The target is a nuclease from Neisseria, or possibly one domain of it. The binding site spans several strands, their neighbouring loops and parts of two helices, and the binder is a nanobody of 122 residues.

Target sequence: MLTRSAALTALLALTACIDPANHTPQAGWETQQSRPVAHSVYQAAVVGVSDGDTIRVTDLHGQKHKIRMAYIDAPELQQTHGEASRKALAALLEGQSVEVAVFERDRYRREVAQVKLNGRDVNLIQLENGHAWHYVSIARKKQRKADYQAYGSAESSARSERRGLWHAKKPQAPWEFRHEQRQNAQ

Starting nanobody: QVQLAESGGGLVQAGGSLRLSCAASGRSFSDLNMGWFRQAPGKERDFVAGISRSGDDTYYADSVKGRFTITRDNYKNTLYLQMDSLKPEDTAVYYCKGSYWDPSRNTYIAVWGQGTLVTVSS

Folding the sequences together gives this model.
Amino acid sequence: MLTRSAALTALLALTACIDPANHTPQAGWETQQSRPVAHSVYQAAVVGVSDGDTIRVTDLHGQKHKIRMAYIDAPELQQTHGEASRKALAALLEGQSVEVAVFERDRYRREVAQVKLNGRDVNLIQLENGHAWHYVSIARKKQRKADYQAYGSAESSARSERRGLWHAKKPQAPWEFRHEQRQNAQ
Amino acid sequence: QVQLAESGGGLVQAGGSLRLSCAASGRSFSDLNMGWFRQAPGKERDFVAGISRSGDDTYYADSVKGRFTITRDNYKNTLYLQMDSLKPEDTAVYYCKGSYWDPSRNTYIAVWGQGTLVTVSS
Repeated sequence: MLTRSAALTALLALTACIDPANHTPQAGWETQQSRPVAHSVYQAAVVGVSDGDTIRVTDLHGQKHKIRMAYIDAPELQQTHGEASRKALAALLEGQSVEVAVFERDRYRREVAQVKLNGRDVNLIQLENGHAWHYVSIARKKQRKADYQAYGSAESSARSERRGLWHAKKPQAPWEFRHEQRQNAQ
Repeated sequence: QVQLAESGGGLVQAGGSLRLSCAASGRSFSDLNMGWFRQAPGKERDFVAGISRSGDDTYYADSVKGRFTITRDNYKNTLYLQMDSLKPEDTAVYYCKGSYWDPSRNTYIAVWGQGTLVTVSS
């Protein structure tokens, strides 16, 4: 049994990522109000990395937050490449001061957010290095169009260069893995 | 690329103090978020303290809050950890960590120092 409740937690986390909050559509040829404006932006230290798309931070007031990195989906810890994805993110972020731009909160009290280190989008870096999938089913509806294109290009580049998880010929998507775990639960 | 070198470790009695330094060379220190970590024998490496690039924001593990102080001097390219009221459980190899952006690889490169041993005796 490889499911230390990771499948259950990951399944619930992904479902909650579709709940929008506090978003104003921008004008122009962008046609959807699926482009959320960050609800809040704050500085925090990364005190732990739970998996390749989930971190724990402490803000300047000492308050702890659980962050789900928006629009990406990393392999589950028990999935192939899952621990490698977590370790790569920990190498970048653990102990670092980051900017957290929160788009919404999910039903499990996690903040769905973009995480920046020194002005660079770490959600995007996880895609570029082959440590996560672009979560297209949600991103197509909600992600800002320029970011959607950048995230898609980063994933495509990682796939063509066979980086990280893309070294496997037929890698399993985390949502497929979670579906299998749900079928096998009980 | 950046290189980090820790110094200031040693043997100290419980209740004593030490000041660790981490000297950076090779790249602008002010571009780095920096932190201190430690690894006790038989344990995984743990976060100790972190500091923003400007030095204005500091963060501490619960186990050291109120006893340790992280600072940085961006003119001297040096990170510091002042450790007061030391306890035997603070015995560990202490590492500094930073990261820098590598435009040719389009990613961050993490760097660690070699570590400096701190031993706190009863």

Numbering runs sequentially along each chain and follows no antibody scheme. All structures and effects on binding are computed, not measured.

In the starting model, the nanobody's framework residues Phe37 and Phe47 lie around target Gly95, while its CDR2 residue Tyr59 covers the strands near target Ala44 and Ala45. CDR3 reaches the helices bearing target Leu92 and Ile125. Each mutant is built on the best design so far, the incumbent, and compared with it. Edits always refer to nanobody residues.

Arg53Leu in CDR2, together with Arg105Leu in CDR3, gives a large predicted gain. Arg53 hydrogen-bonds to target Asn118, which leucine only grazes, and position 105 has no lasting contact in either form. Elsewhere, the nanobody's Tyr108 acquires a hydrogen bond to target Arg120. Removing positive charge may ease the approach to that arginine, but the two edits cannot be credited separately. Both are kept in the new incumbent.

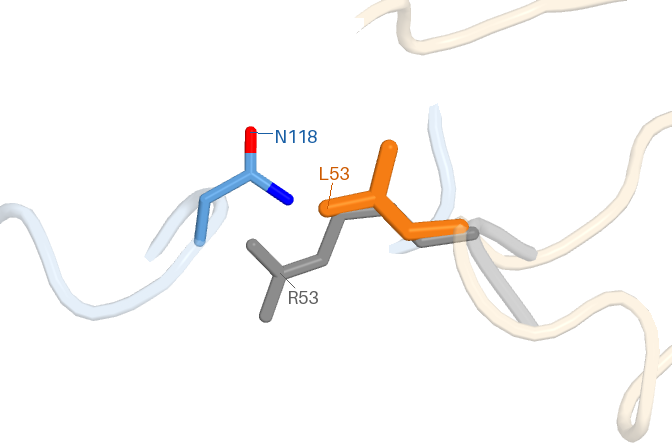
Arg53Leu beside target Asn118, with the old side chain in gray, the new one in orange and target residues in blue. These views use one predicted model apiece and draw its polar contacts as dashes; the description keeps to bonds found in a majority of the models.

Gly35Ile, in CDR1, greatly reduces predicted binding. Glycine hardly reaches target Gly95, whereas isoleucine presses against Gly95 and Gln96. However, the nanobody loses its Phe37 contact with target Gly95, its Tyr59 contact with target Asp59 and its Lys97 hydrogen bond to the backbone of target Glu94. The added bulk appears to come at the expense of existing contacts.

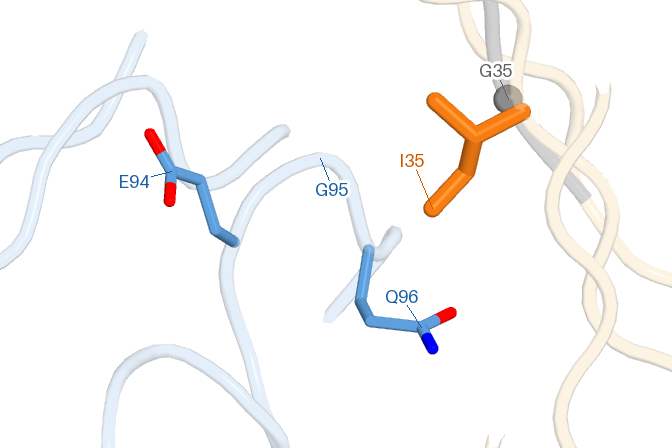
Gly35Ile with target Glu94, Gly95 and Gln96.

The mutant combining Thr58Asp and Asn106Asp is expected to be a much weaker binder. In the incumbent, Thr58 only brushes target Leu60, and Asn106 hydrogen-bonds to target Glu128. The mutant cannot be placed reliably on the target. An aspartate facing Glu128 would plausibly be repelled, although the edit at 58 may also contribute.

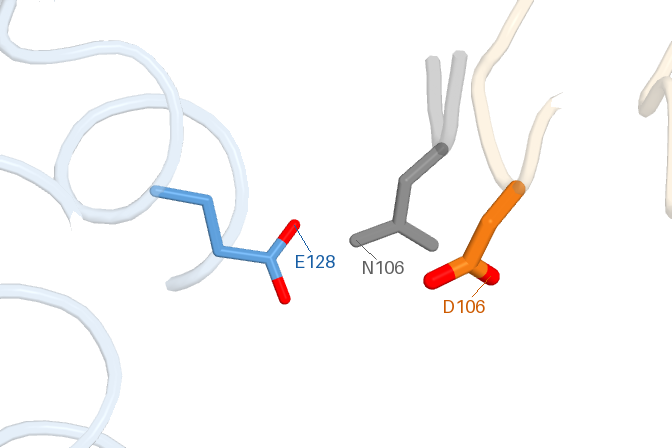
Asn106Asp beside target Glu128.

With Ser52Thr and Thr107Val, predicted affinity falls steeply. Ser52 makes marginal contact with target Ser97, while the nanobody's Thr107 hydrogen-bonds to target Asn129. Valine has the shape of threonine but lacks its hydroxyl, which could explain why no convincing complex emerges. The extra methyl group at 52 remains a possible cause too.

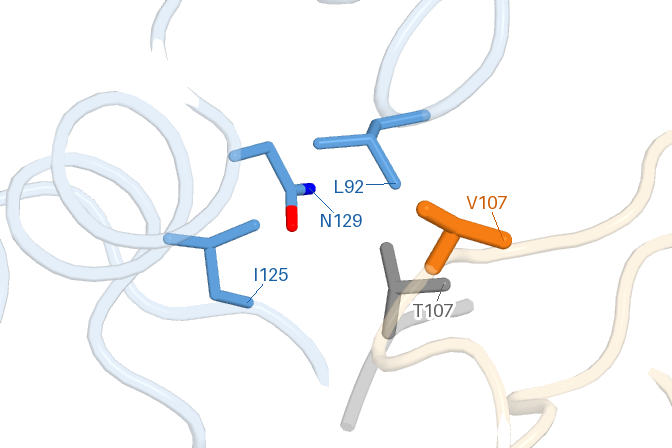
Thr107Val with target Leu92, Ile125 and Asn129.

Trp101Asp, in CDR3, brings a large predicted loss. The tryptophan rests against target Arg120 and Ile125, and with aspartate the binding mode becomes uncertain. Although a carboxylate could in principle pair with the arginine, this patch seems to need the broad, largely nonpolar face of the indole.

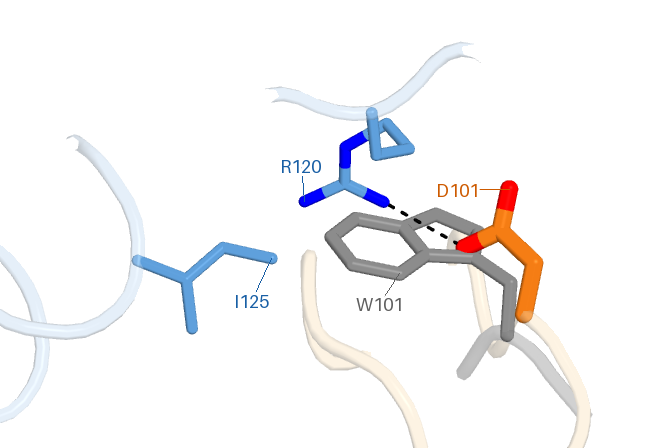
Trp101Asp with target Arg120 and Ile125.

Predicted binding is sharply reduced by Leu53Tyr. Leucine sits at the fringe of the interface near target Asn118, and the tyrosine mutant has no well-defined position on the target. Length alone is an unlikely cause, since arginine fitted here in the starting design. A rigid ring may be harder to accommodate, but the contacts do not settle this.

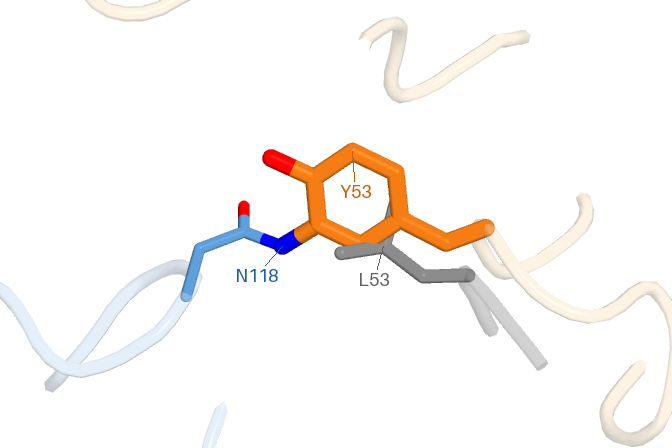
Leu53Tyr beside target Asn118.

Asn33Tyr, in CDR1, is expected to bind far more weakly. The nanobody's asparagine hydrogen-bonds to target Asn118, and its replacement leaves no trustworthy model of the complex. Tyrosine can also form hydrogen bonds, but its hydroxyl lies much farther from the backbone, so it probably crowds a space suited to a short amide.

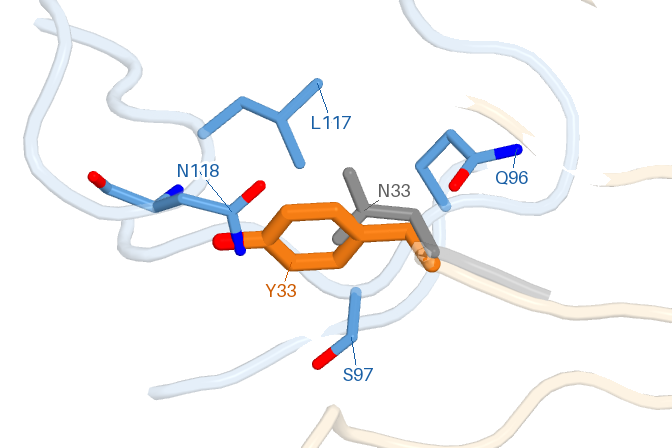
Asn33Tyr laid onto the earlier design's pose, with target Gln96, Ser97, Leu117 and Asn118.

Ser52Lys causes a large drop in predicted affinity. The original serine only skims target Ser97, yet the lysine mutant finds no dependable docking arrangement. A residue with little contact may still have little room, and a long, charged side chain is probably difficult to fit here.

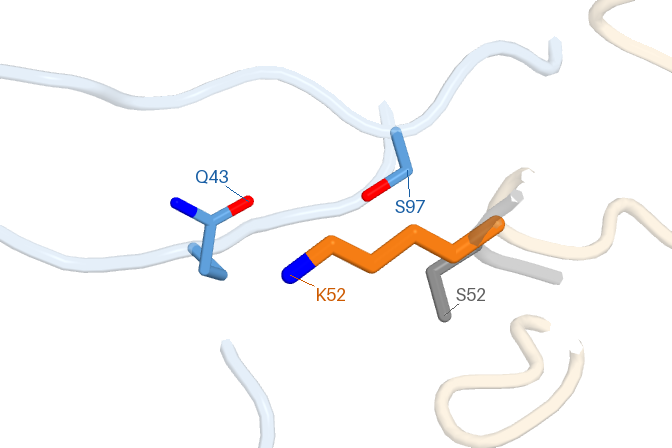
Ser52Lys with target Gln43 and Ser97.

For Tyr59Asp, the predicted loss is severe. The tyrosine spreads across target Ala44, Ala45, Thr58, Asp59 and Leu60 and hydrogen-bonds to target Ser97. With aspartate, the nanobody's placement is unresolved. The likely reason is that the edit strips away an extensive aromatic contact and brings negative charge to a surface that already carries an aspartate.

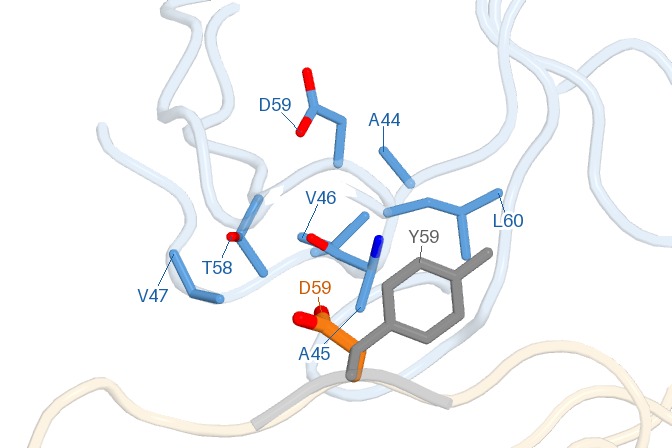
Tyr59Asp laid onto the earlier design's pose, with target Ala44, Ala45, Thr58, Asp59 and Leu60.

Gly35Leu with Asp57Trp leaves predicted binding essentially unchanged. Leu35 meets target Gly95 and Gln96, and Trp57 extends the aspartate's contact with target Leu60 to Ala44, Ala45 and Ser97. The nanobody shifts, however, so that its Phe37 parts from target Gly95, its Phe47 from target Val47 and its Tyr59 from target Ala44. New contacts seem to offset those lost, showing that bulk at 35 can be tolerated in some combinations. Neither edit is retained.

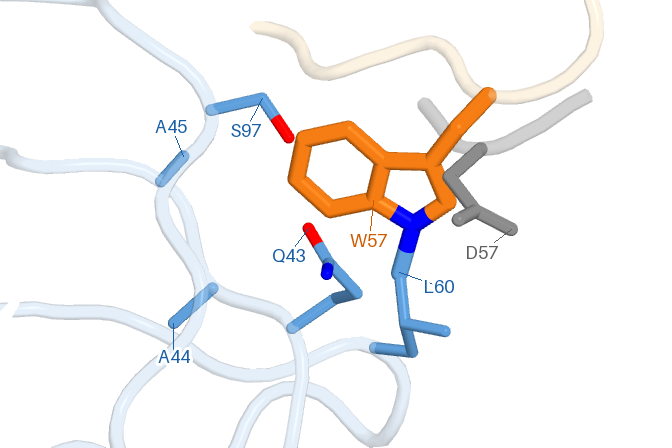
Asp57Trp with target Gln43, Ala44, Ala45, Leu60 and Ser97.

Asn106Leu paired with Thr107His greatly lowers predicted affinity. The original residues hydrogen-bond to target Glu128 and Asn129 respectively, and the mutant yields no credible complex. Leucine's side chain cannot form such a bond, and histidine is considerably larger than threonine. Either edit could spoil the fit to this polar stretch of helix.

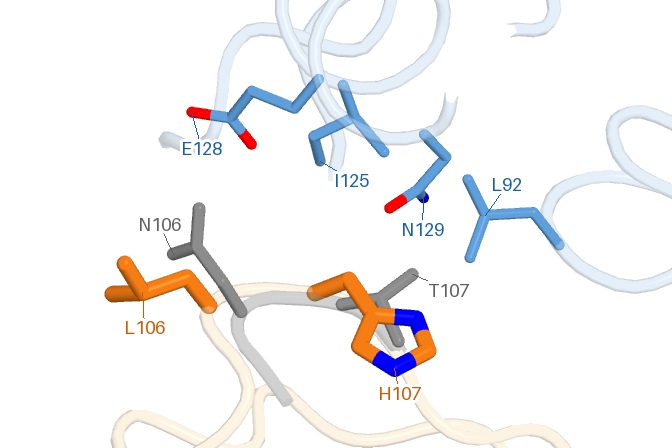
Asn106Leu and Thr107His with target Leu92, Ile125, Glu128 and Asn129.

Asp57Gly is expected to make a far weaker binder. The aspartate leans on target Leu60, which glycine scarcely reaches, and the distant hydrogen bond from nanobody Tyr108 to target Arg120 disappears. Since tryptophan was tolerated here alongside Gly35Leu, having a side chain to meet Leu60 may matter more than its charge. Glycine could also loosen CDR2.

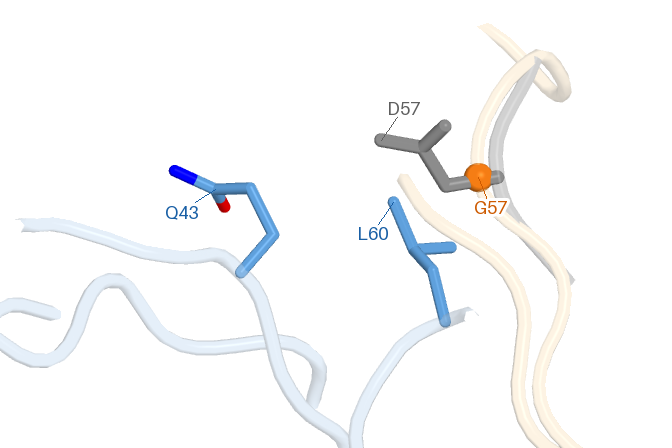
Asp57Gly with target Gln43 and Leu60.

Thr107Ile produces a large predicted loss. It removes the hydroxyl available to bond with target Asn129, and the mutant cannot be docked with any certainty. Because this edit is made alone, it shows that position 107 is sensitive in its own right. Together with the valine and histidine mutants, it suggests a need for a side chain that is both small and polar.

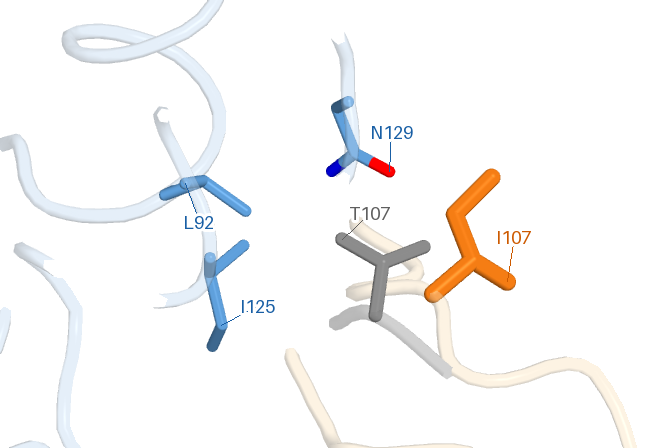
Thr107Ile laid onto the earlier design's pose, with target Leu92, Ile125 and Asn129.

Predicted binding is much reduced when Leu53Val accompanies Lys97His. Valine gives up the leucine's faint contact with target Asn118. In the incumbent, the nanobody's Lys97 hydrogen-bonds to the backbone of target Ala91 and Glu94, at the end of a helix, where exposed carbonyls suit an ammonium group. The mutant binds in a different orientation, with His97 against target Leu60 and hydrogen-bonded to target Ser97. Loss of the lysine anchor is a plausible cause, though it is not tested alone.

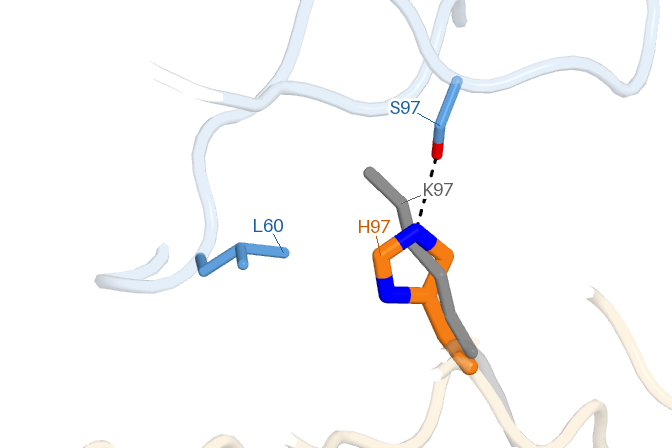
Lys97His, with the old binder laid onto the new pose, beside target Leu60 and Ser97.

Under Ser99Val and Trp101His, predicted affinity falls a long way. Valine replaces the serine's hydrogen bond to target Gln96 with a nonpolar contact. Histidine stays against target Arg120 and hydrogen-bonds to it, but no longer covers target Ile125 as tryptophan does. The nanobody's Tyr108 also loses its bond to Arg120. The result fits a need for a large ring at 101, although the valine may share responsibility.

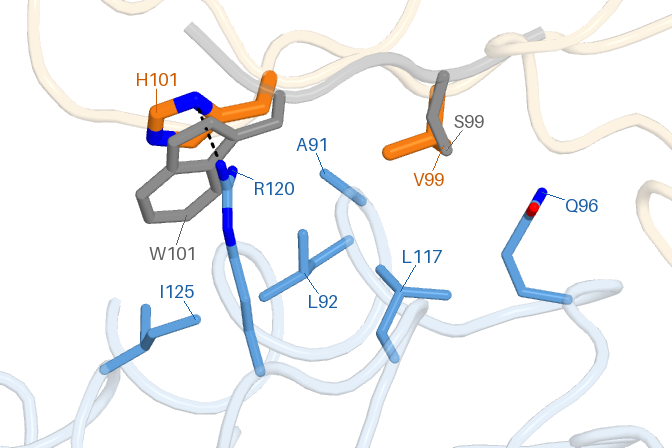
Ser99Val and Trp101His with target Leu92, Gln96, Arg120 and Ile125.

Ala110Lys, in CDR3, is expected to weaken binding greatly. Alanine lightly touches target Ala91, and with lysine no reliable bound arrangement is found. The loop probably runs too close to this helix to admit a long, charged side chain.

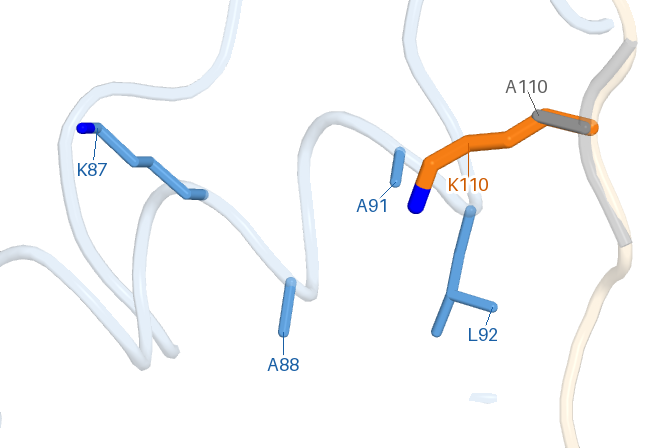
Ala110Lys laid onto the earlier design's pose, with target Lys87, Ala88, Ala91 and Leu92.

Ser99Asn improves predicted binding. Serine hydrogen-bonds to target Gln96, whereas asparagine lies against that residue and hydrogen-bonds to the backbone of target Ala91 and Leu92. Its longer reach and amide group appear to suit the carbonyls at the helix end, which the nanobody's Lys97 also engages. The edit is kept, and this mutant becomes the incumbent.

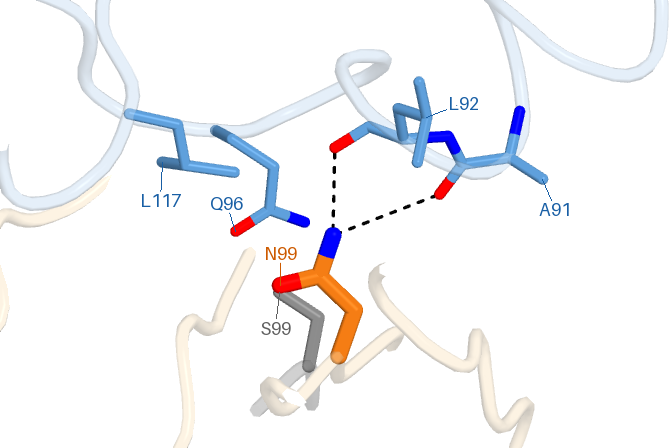
Ser99Asn with target Ala91, Leu92, Gln96 and Leu117.

The best design overall therefore carries Arg53Leu, Ser99Asn and Arg105Leu. It is expected to be a much stronger binder than the starting nanobody, and its interface is modelled with confidence.

Final nanobody: QVQLAESGGGLVQAGGSLRLSCAASGRSFSDLNMGWFRQAPGKERDFVAGISLSGDDTYYADSVKGRFTITRDNYKNTLYLQMDSLKPEDTAVYYCKGNYWDPSLNTYIAVWGQGTLVTVSS

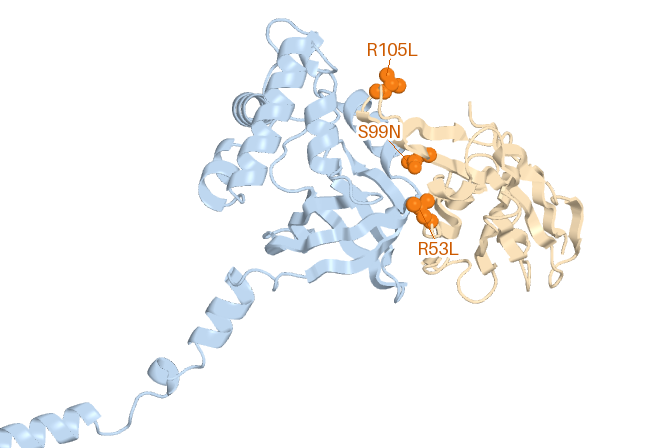
The whole final complex, with the target in pale blue, the nanobody in pale orange and side chains that differ from the start as orange spheres.

The predictions favor a binder with large aromatic side chains on both sides of the site: Tyr59 over the strands around target Ala44 and Ala45, and Trp101 against target Arg120 and Ile125. Nanobody Tyr108, Phe37 and Phe47 also contribute to the modelled interface, though none is varied. Between the aromatic patches, the helix end around target Ala91 favors hydrogen-bond donors, supplied by the nanobody's Lys97 and Asn99. Compact polar residues suit nanobody positions 33, 106 and 107, facing target Asn118, Glu128 and Asn129 respectively, and position 57 appears to need a side chain that reaches target Leu60. Leucine is preferred to arginine at 53 and 105, at least as a pair.

The same predictions argue against replacing the aromatic residues at 59 and 101 with aspartate, introducing tyrosine at 33 or 53, placing lysine at 52 or 110, or removing the hydroxyl at 107. Filling the space at 35 adds contacts but displaces others, with no predicted gain in either mutant.